Side chain choices in a minibinder for ribosomal protein L17

A lone histidine stands among the leucines, alanines and positively charged side chains of this binding site. It belongs to our target, 50S ribosomal protein L17 from the Parcubacteria group, and facing it is a helical minibinder of 72 residues. All structures and binding outcomes here are computed, and none is measured.

The target sequence: MRKRKSGRKFGREKDQRNALMTHLAGALIANGKIRTTEAKARELRPYVERLITKARKGNLATRRDLGRSLTPRQVKVLVDDIAPKFTSRPGGYTRIIKLPSRKSDGAKQAIIELL

The starting binder: DEDIQDMYVELASTAIINRAMNEGVSEGKLLRMLAVFKRNVKAKKKARGGKNLSLAQVMQIAKDAFDEIKNQ

A model of the two together, with the target as the first chain:
Amino acid sequence: MRKRKSGRKFGREKDQRNALMTHLAGALIANGKIRTTEAKARELRPYVERLITKARKGNLATRRDLGRSLTPRQVKVLVDDIAPKFTSRPGGYTRIIKLPSRKSDGAKQAIIELL
Amino acid sequence: DEDIQDMYVELASTAIINRAMNEGVSEGKLLRMLAVFKRNVKAKKKARGGKNLSLAQVMQIAKDAFDEIKNQ
């Protein structure tokens, strides 16, 4: 092995983004809604909706898969409390509500919430 | 019980995230705030002989972690 793959060293930034996404998803699951930037809400929406779709199955394999991204408590809340609310929906489990720009830097903000 | 403690930690983490988004805190600082918060919860539990913290105690630790990192 003659060289270090540079992508693995730069994976720190990707790991930070994945960690943030996991924290945002956990907060959404715990609170039902969160405030974030519009860009983050748009990124978070497909991620969380995929988690909800998996949670609707509710079997052991699905719980194990969800546990790769979520804590055991978060998996329990998602599978037992949240996902059953959406049994009659094929999708569209979240809503994004645009907010005024943040005063400090003008960033577009939004609330993402579970329906 | 440990499940309740995890719930308090999740609520406090959510409060840190919401406040950081409202105040324009960078992603790097937000992750540091969350890391400091978790470390301080663990330290406070150890100082109390491993006893669970109240919601009020966890929320105060979160506020202190936010304030410490915000101005760095």

At the start, the binder's first helix runs from target Arg73 past Ala30 and Asn31 to a strand carrying Arg35. Its second helix lies along target Gln16, Ala19 and Leu20 and reaches Lys40. Both helices touch the histidine, His23. Each design is made from the template, meaning the best design so far, and is compared with it.

Problem: What follows when E10Q replaces an acid in the binder's first helix with its amide?

Solution: The design is a poorer predicted binder. Binder Glu10 rests against target Ala30 and forms a salt bridge with Arg73, whereas the Gln10 design cannot be placed reliably on the target. Glutamine has a similar size but no charge, which suggests that the charge helps here.

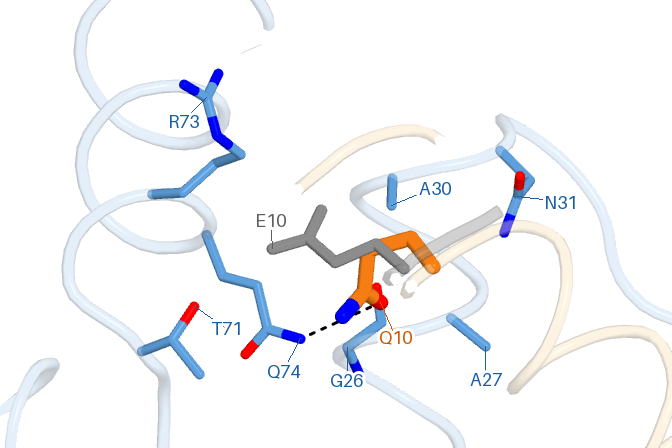
E10Q is shown near target Ala30, Arg73 and Gln74, with the old side chain gray, the new one orange and target residues blue. Here and below, any dashes link polar atoms that lie close in one sampled model; the text counts only contacts that most of the models share.

Problem: E27D shortens an acid in the second helix by one carbon. Does that matter?

Solution: It gives a far better predicted binder, which becomes the template. Like the glutamate, binder Asp27 lies against target Leu20 and pairs with Lys40, and binder Met21 now touches that lysine too. The shorter side chain may hold the salt bridge with less freedom to move, though such similar contacts hardly explain so large a gain.

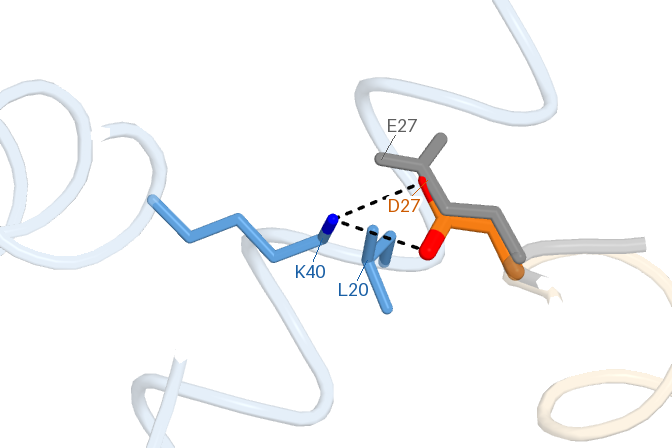
E27D appears beside target Leu20 and Lys40.

Problem: How does an aromatic ring fare in the first helix, with E10Y?

Solution: This is a far poorer predicted binder. In the current template, binder Glu10 touches target Ala30. Tyr10 keeps that contact, leans on Arg73 and Gln74, and hydrogen bonds to Thr71 and the Gln74 backbone. Farther along, however, hydrogen bonds vanish between the binder's Met21 backbone and target Gln109, and between binder Asn22 and target Arg35. The ring may gain its local contacts by shifting the helix.

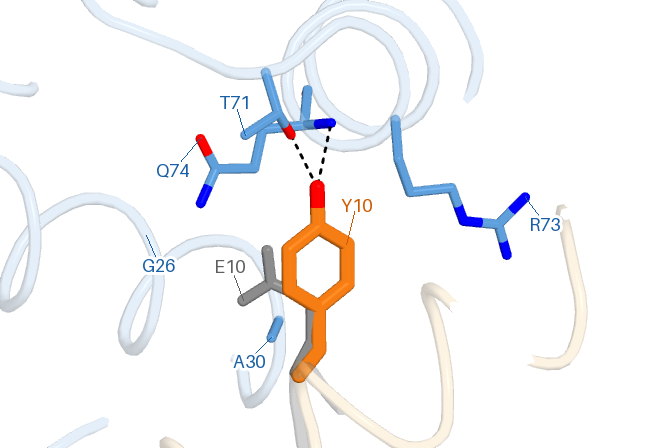
E10Y is drawn with target Ala30, Thr71, Arg73 and Gln74.

Problem: What if L34Q makes a second-helix leucine polar?

Solution: A poorer predicted binder results. Both leucine and glutamine at binder position 34 sit against target His23, so the partner is unchanged. A nonpolar side chain probably suits the histidine ring better than an amide, which gives up water without gaining a hydrogen bond to the target.

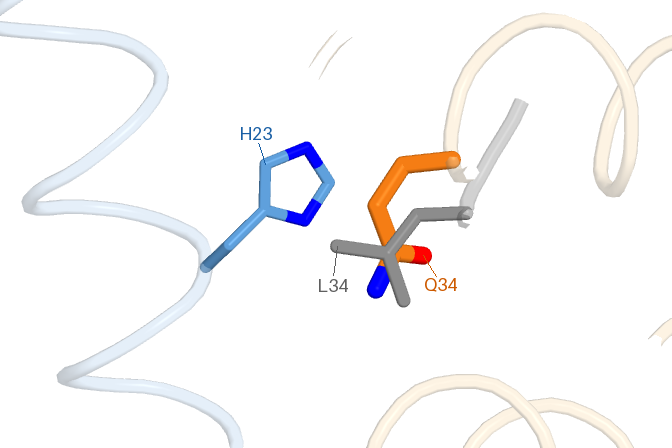
L34Q is seen next to target His23.

Problem: N18E puts a longer, charged side chain in the first helix. What do you expect?

Solution: The design is a better predicted binder, and Glu18 joins the template. Binder Asn18 hydrogen bonds to the backbone of target Arg35. Glutamate preserves that bond and also settles against Ile34 and Arg35. Its reach, and perhaps its negative charge near an arginine, seem to suit this strand.

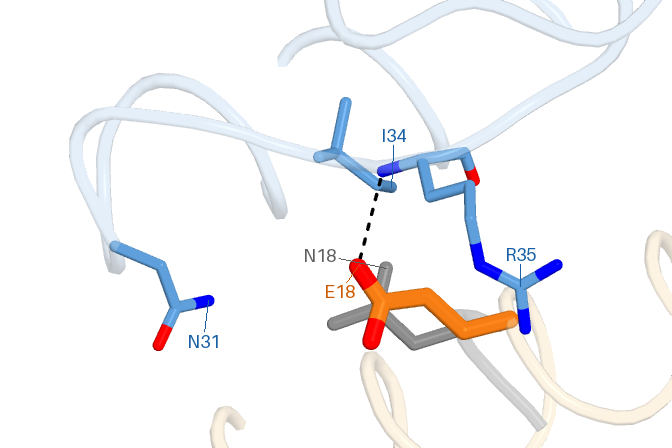
N18E is shown with target Asn31, Ile34 and Arg35.

Problem: Late in the first helix, M21F trades a flexible chain for a ring. Which way does the prediction go?

Solution: Phenylalanine makes a poorer predicted binder. Binder Met21 contacts target Thr36 and Lys40. Phe21 leaves Lys40 and spreads over Arg35, Thr36, Thr37, Arg102 and Gln109, keeping the backbone bond to Arg102. Meanwhile binder Thr14 loses target Asn31, and binder Glu18 bonds to Asn31 in place of the Arg35 backbone. The rigid ring appears to unsettle its neighbours.

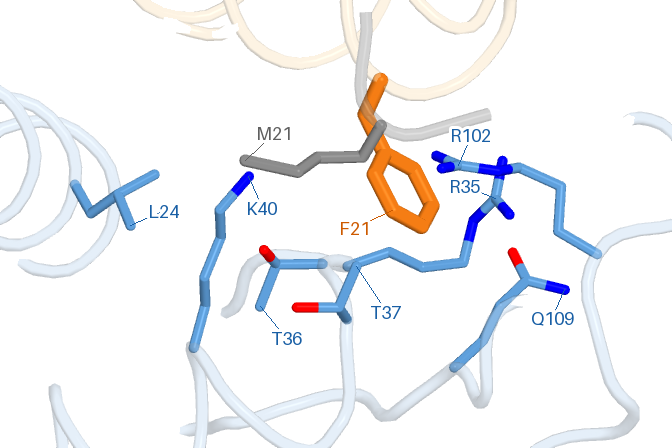
M21F is drawn among target Arg35, Thr36, Lys40, Arg102 and Gln109.

Problem: What does D27Y do, placing tyrosine in the second helix?

Solution: It yields a far poorer predicted binder. Binder Asp27 touches target Leu20 and pairs with Lys40, but with tyrosine no dependable arrangement of the complex emerges. Lost charge, added bulk or both could be responsible.

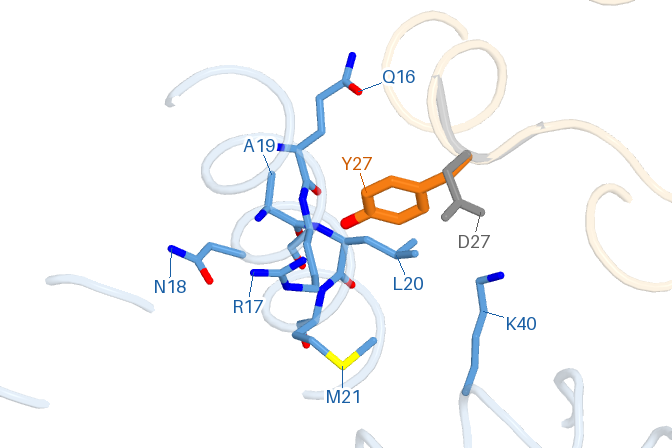
D27Y is overlaid on the template's pose near target Gln16, Leu20 and Lys40.

Problem: Suppose L11K and N22A arrive together in the first helix. What happens?

Solution: Together they make a better predicted binder, and both are carried forward. Binder Leu11 only grazes target Asn31, and Lys11 has no lasting partner. Binder Asn22 contacts and hydrogen bonds to target Arg35, while Ala22 merely brushes Arg35, Arg102 and Gln109. These contacts do not explain the gain, and neither edit can be credited alone.

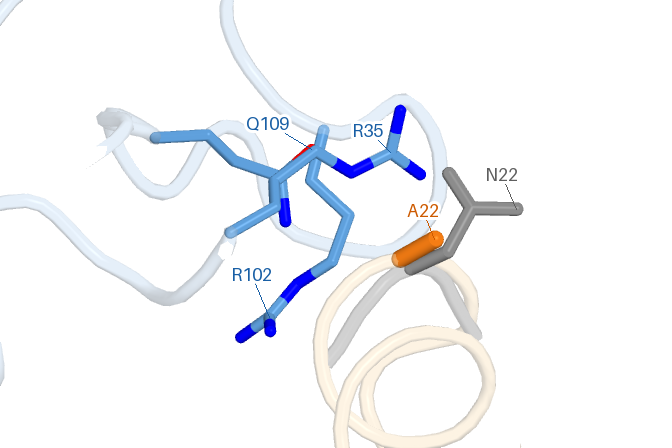
N22A appears with target Arg35, Arg102 and Gln109.

Problem: I17Y enlarges a nonpolar residue of the first helix and adds a hydroxyl. With what result?

Solution: We get a far poorer predicted binder. Binder Ile17 nestles against target His23 and Ile34. Tyr17 exchanges them for Leu24 and Thr36, with a hydrogen bond to the latter. Binder Glu10 gains a bond to target Gln74, but binder Thr14 parts from target Ala27. The ring may be too long for the space that isoleucine fills.

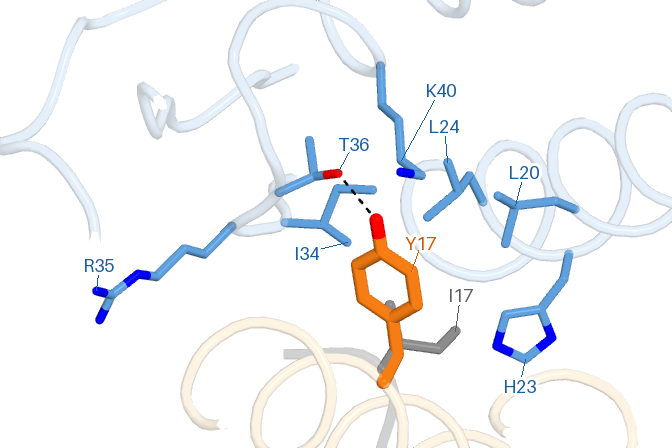
I17Y is shown amid target His23, Leu24, Ile34 and Thr36.

Problem: Does A22Q, returning an amide to this part of the first helix, change anything?

Solution: As a predicted binder it is about equal, so the template keeps Ala22. Either residue only skims target Arg35, Arg102 and Gln109. Binder Glu18 loses its contact with target Ile34, and binder Met21 its backbone bond to target Gln109, with little apparent cost.

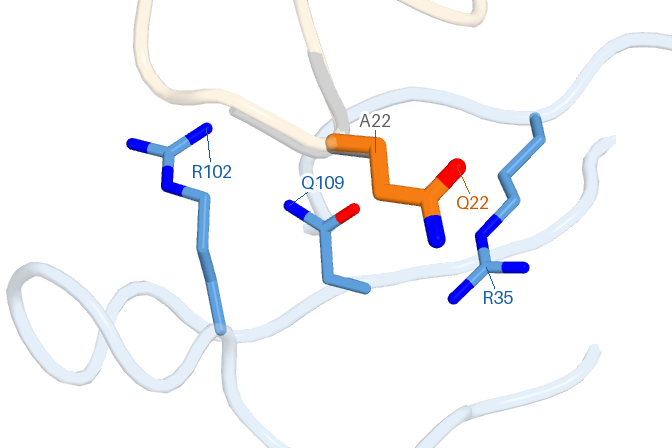
A22Q is pictured near target Arg35, Arg102 and Gln109.

Problem: Early in the first helix, D6Y swaps an acid for a ring. How does it compare?

Solution: This design is a better predicted binder and becomes the template. Binder Asp6 scarcely reaches target Arg73, whereas Tyr6 lies against it. The arginine's salt bridge, made with binder Glu10 in the outgoing template, passes to binder Asp3, and binder Thr14 gains contact with target Ile34. Aromatic rings often pair well with arginine's flat charged group, a plausible source of the benefit.

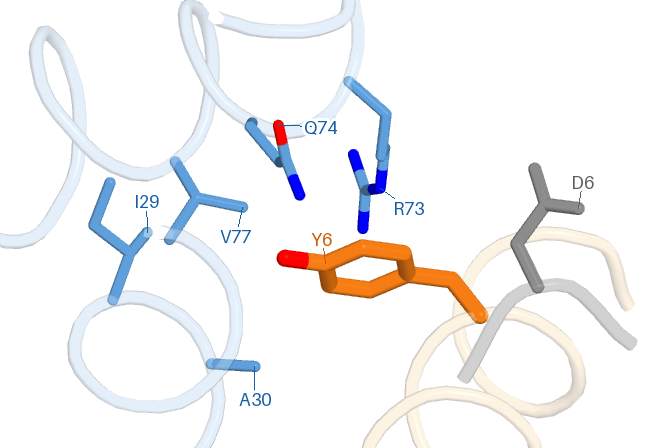
D6Y is drawn with target Arg73, Gln74 and Val77.

Problem: With Tyr6 one turn away, how does E10Y fare now?

Solution: It makes a poorer predicted binder. Binder Glu10 touches target Ala30, while Tyr10 adds Gly26, Ala27 and a hydrogen bond to Gln74. Binder Glu2 gains a salt bridge to target Arg73, but binder Thr14 no longer packs against target Asn31. Again the ring's extra contacts seem not to repay the lost charge or the disturbance along the helix.

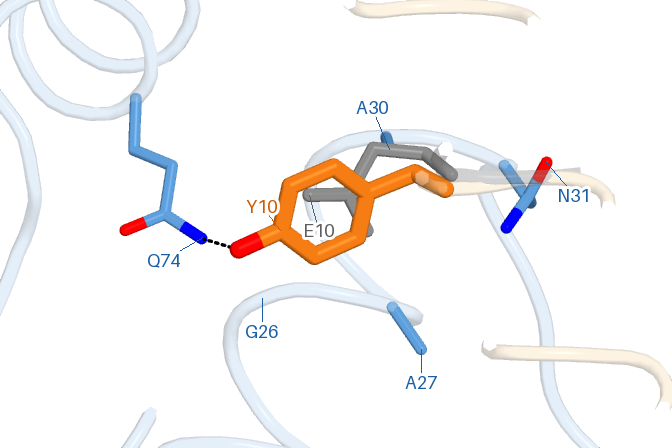
E10Y appears beside target Gly26, Ala27, Ala30 and Gln74.

Problem: What comes of L31Y, from leucine to tyrosine in the second helix?

Solution: The outcome is a far poorer predicted binder. Both side chains meet target Gln16 and Ala19, yet on the binder's other helix, Thr14, Ile17 and Glu18 all lose target Ile34. Extra bulk here may tilt the binder away from the strand.

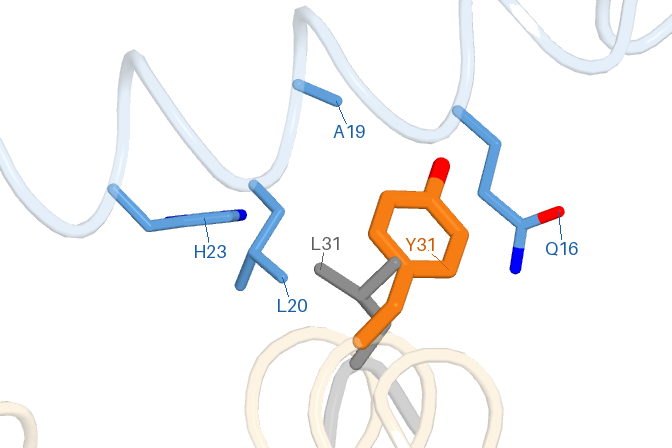
L31Y is shown with target Gln16, Ala19, Leu20 and His23.

Problem: T14Y adds a ring to the first helix, and G24W adds another to the loop after it. What is their joint effect?

Solution: The pair gives a far poorer predicted binder. Binder Thr14 fits against target Ala27, Asn31 and Ile34 and hydrogen bonds to Asn31, whereas Tyr14 retains only Ala27. Binder Gly24 hardly meets target Arg102 and Ser104, while Trp24 covers Arg102, Ala107 and Gln109. Binder Leu31 gains target Leu20, but binder Ile17 and Glu18 lose target Ile34, and Glu18 loses its bond to the Arg35 backbone. Crowding at position 14 is plausible, though the two edits cannot be separated.

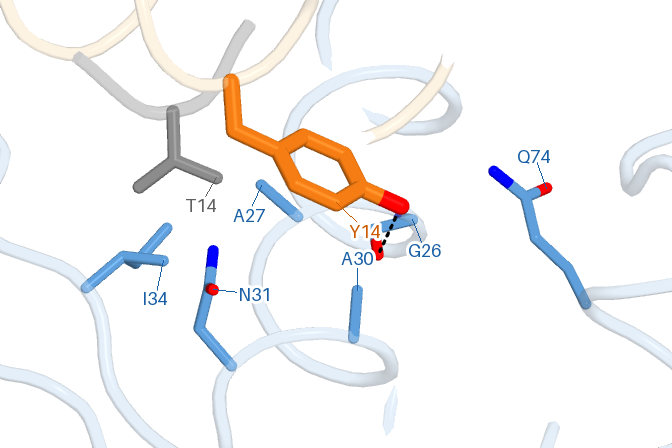
T14Y is drawn near target Ala27, Asn31 and Ile34.

Problem: Y6D restores the first helix's earlier aspartate, while D27Q puts an amide in the second. Where does this design stand?

Solution: It is a far poorer predicted binder. The template holds target Arg73 with Tyr6, and target Leu20 and Lys40 with Asp27. The new complex is too uncertain for its contacts to be read, and this design alone cannot divide the blame.

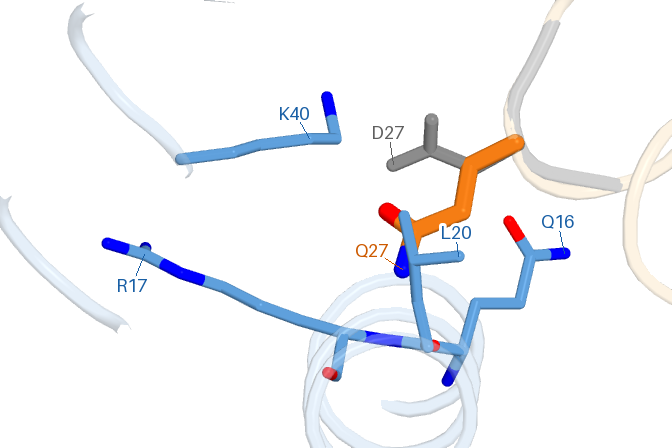
D27Q, from the paired edit, is laid onto the template's pose by target Leu20 and Lys40.

Problem: And D27Q by itself, with Tyr6 in place?

Solution: This too is a far poorer predicted binder, again without a trustworthy placement, so D27Q suffices for a large loss. Glutamine can form hydrogen bonds but cannot replace the salt bridge from binder Asp27 to target Lys40. Taken with D27Y, this points to a need for negative charge.

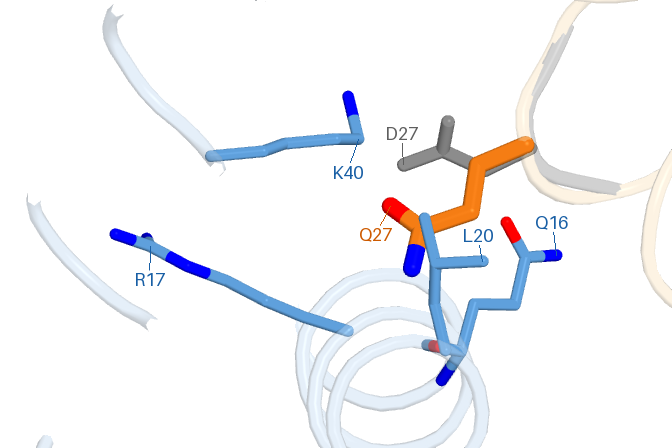
D27Q alone is superimposed on the template's pose with target Gln16, Arg17, Leu20 and Lys40.

Problem: What does G28A do by adding a methyl group to the second helix?

Solution: The predicted binder is neither clearly better nor poorer, and Gly28 stays. Glycine and alanine alike make only glancing contact with target Gln16, so the methyl seems to have little to act on.

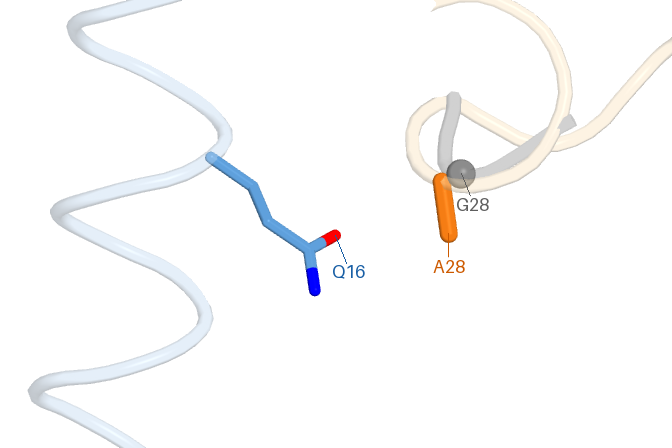
G28A is seen beside target Gln16.

Problem: How about E23F, from acid to aromatic at the end of the first helix?

Solution: The two are comparable predicted binders, and the template keeps Glu23. Both side chains stay at the fringe of target Arg102 and Ser104, which probably explains why such different chemistry matters so little.

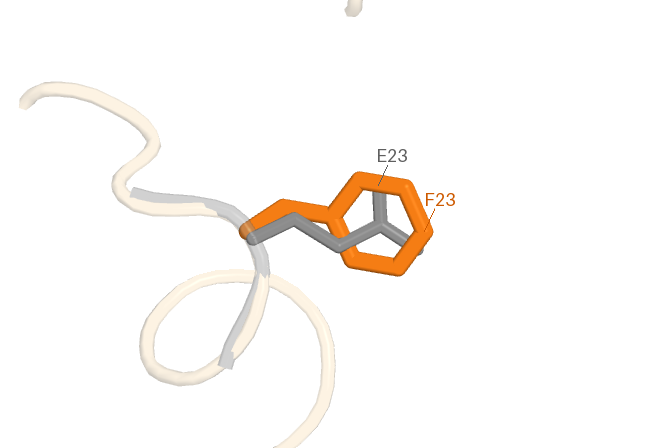
E23F is shown with no target residue close enough to draw.

The best design overall carries D6Y, L11K, N18E, N22A and E27D. It is a far better predicted binder than the start, and its interface is modelled with confidence.

Its sequence: DEDIQYMYVEKASTAIIERAMAEGVSDGKLLRMLAVFKRNVKAKKKARGGKNLSLAQVMQIAKDAFDEIKNQ

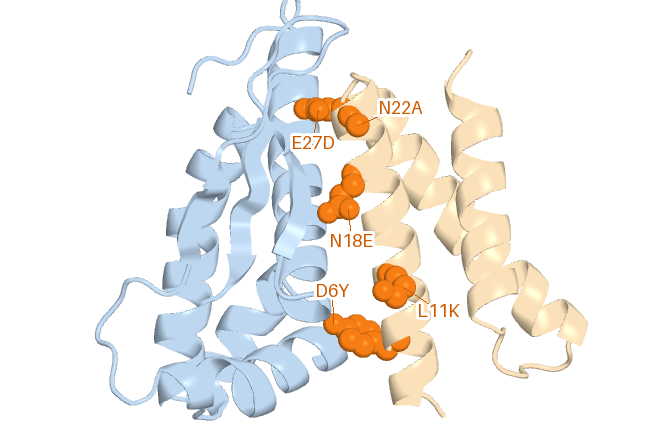
The whole final complex has the target in pale blue, the binder in pale orange and the side chains that differ from the start as orange spheres.

What, then, does this target want? The predictions favor an acid at binder position 27 facing target Lys40, with aspartate well ahead of glutamate. They favor glutamate at 18 along the target's Ile34 and Arg35, glutamate at 10 beside Ala30, and tyrosine at 6 against Arg73, with binder Asp3 supplying the salt bridge.

Across the middle of the interface, they favor modest, mostly nonpolar side chains: binder Ile17 and Leu34 around target His23, binder Leu30 and Leu31 on the helix bearing target Leu20, flexible Met21 by target Thr36 and Lys40, and small Thr14 bonding to target Asn31. Binder positions 22, 23 and 28 tolerate the edits tried. The predictions argue against neutralizing positions 10 or 27, making 34 polar, or placing rings at 10, 17, 21, 31 and possibly 14, where added bulk tends to cost contacts elsewhere.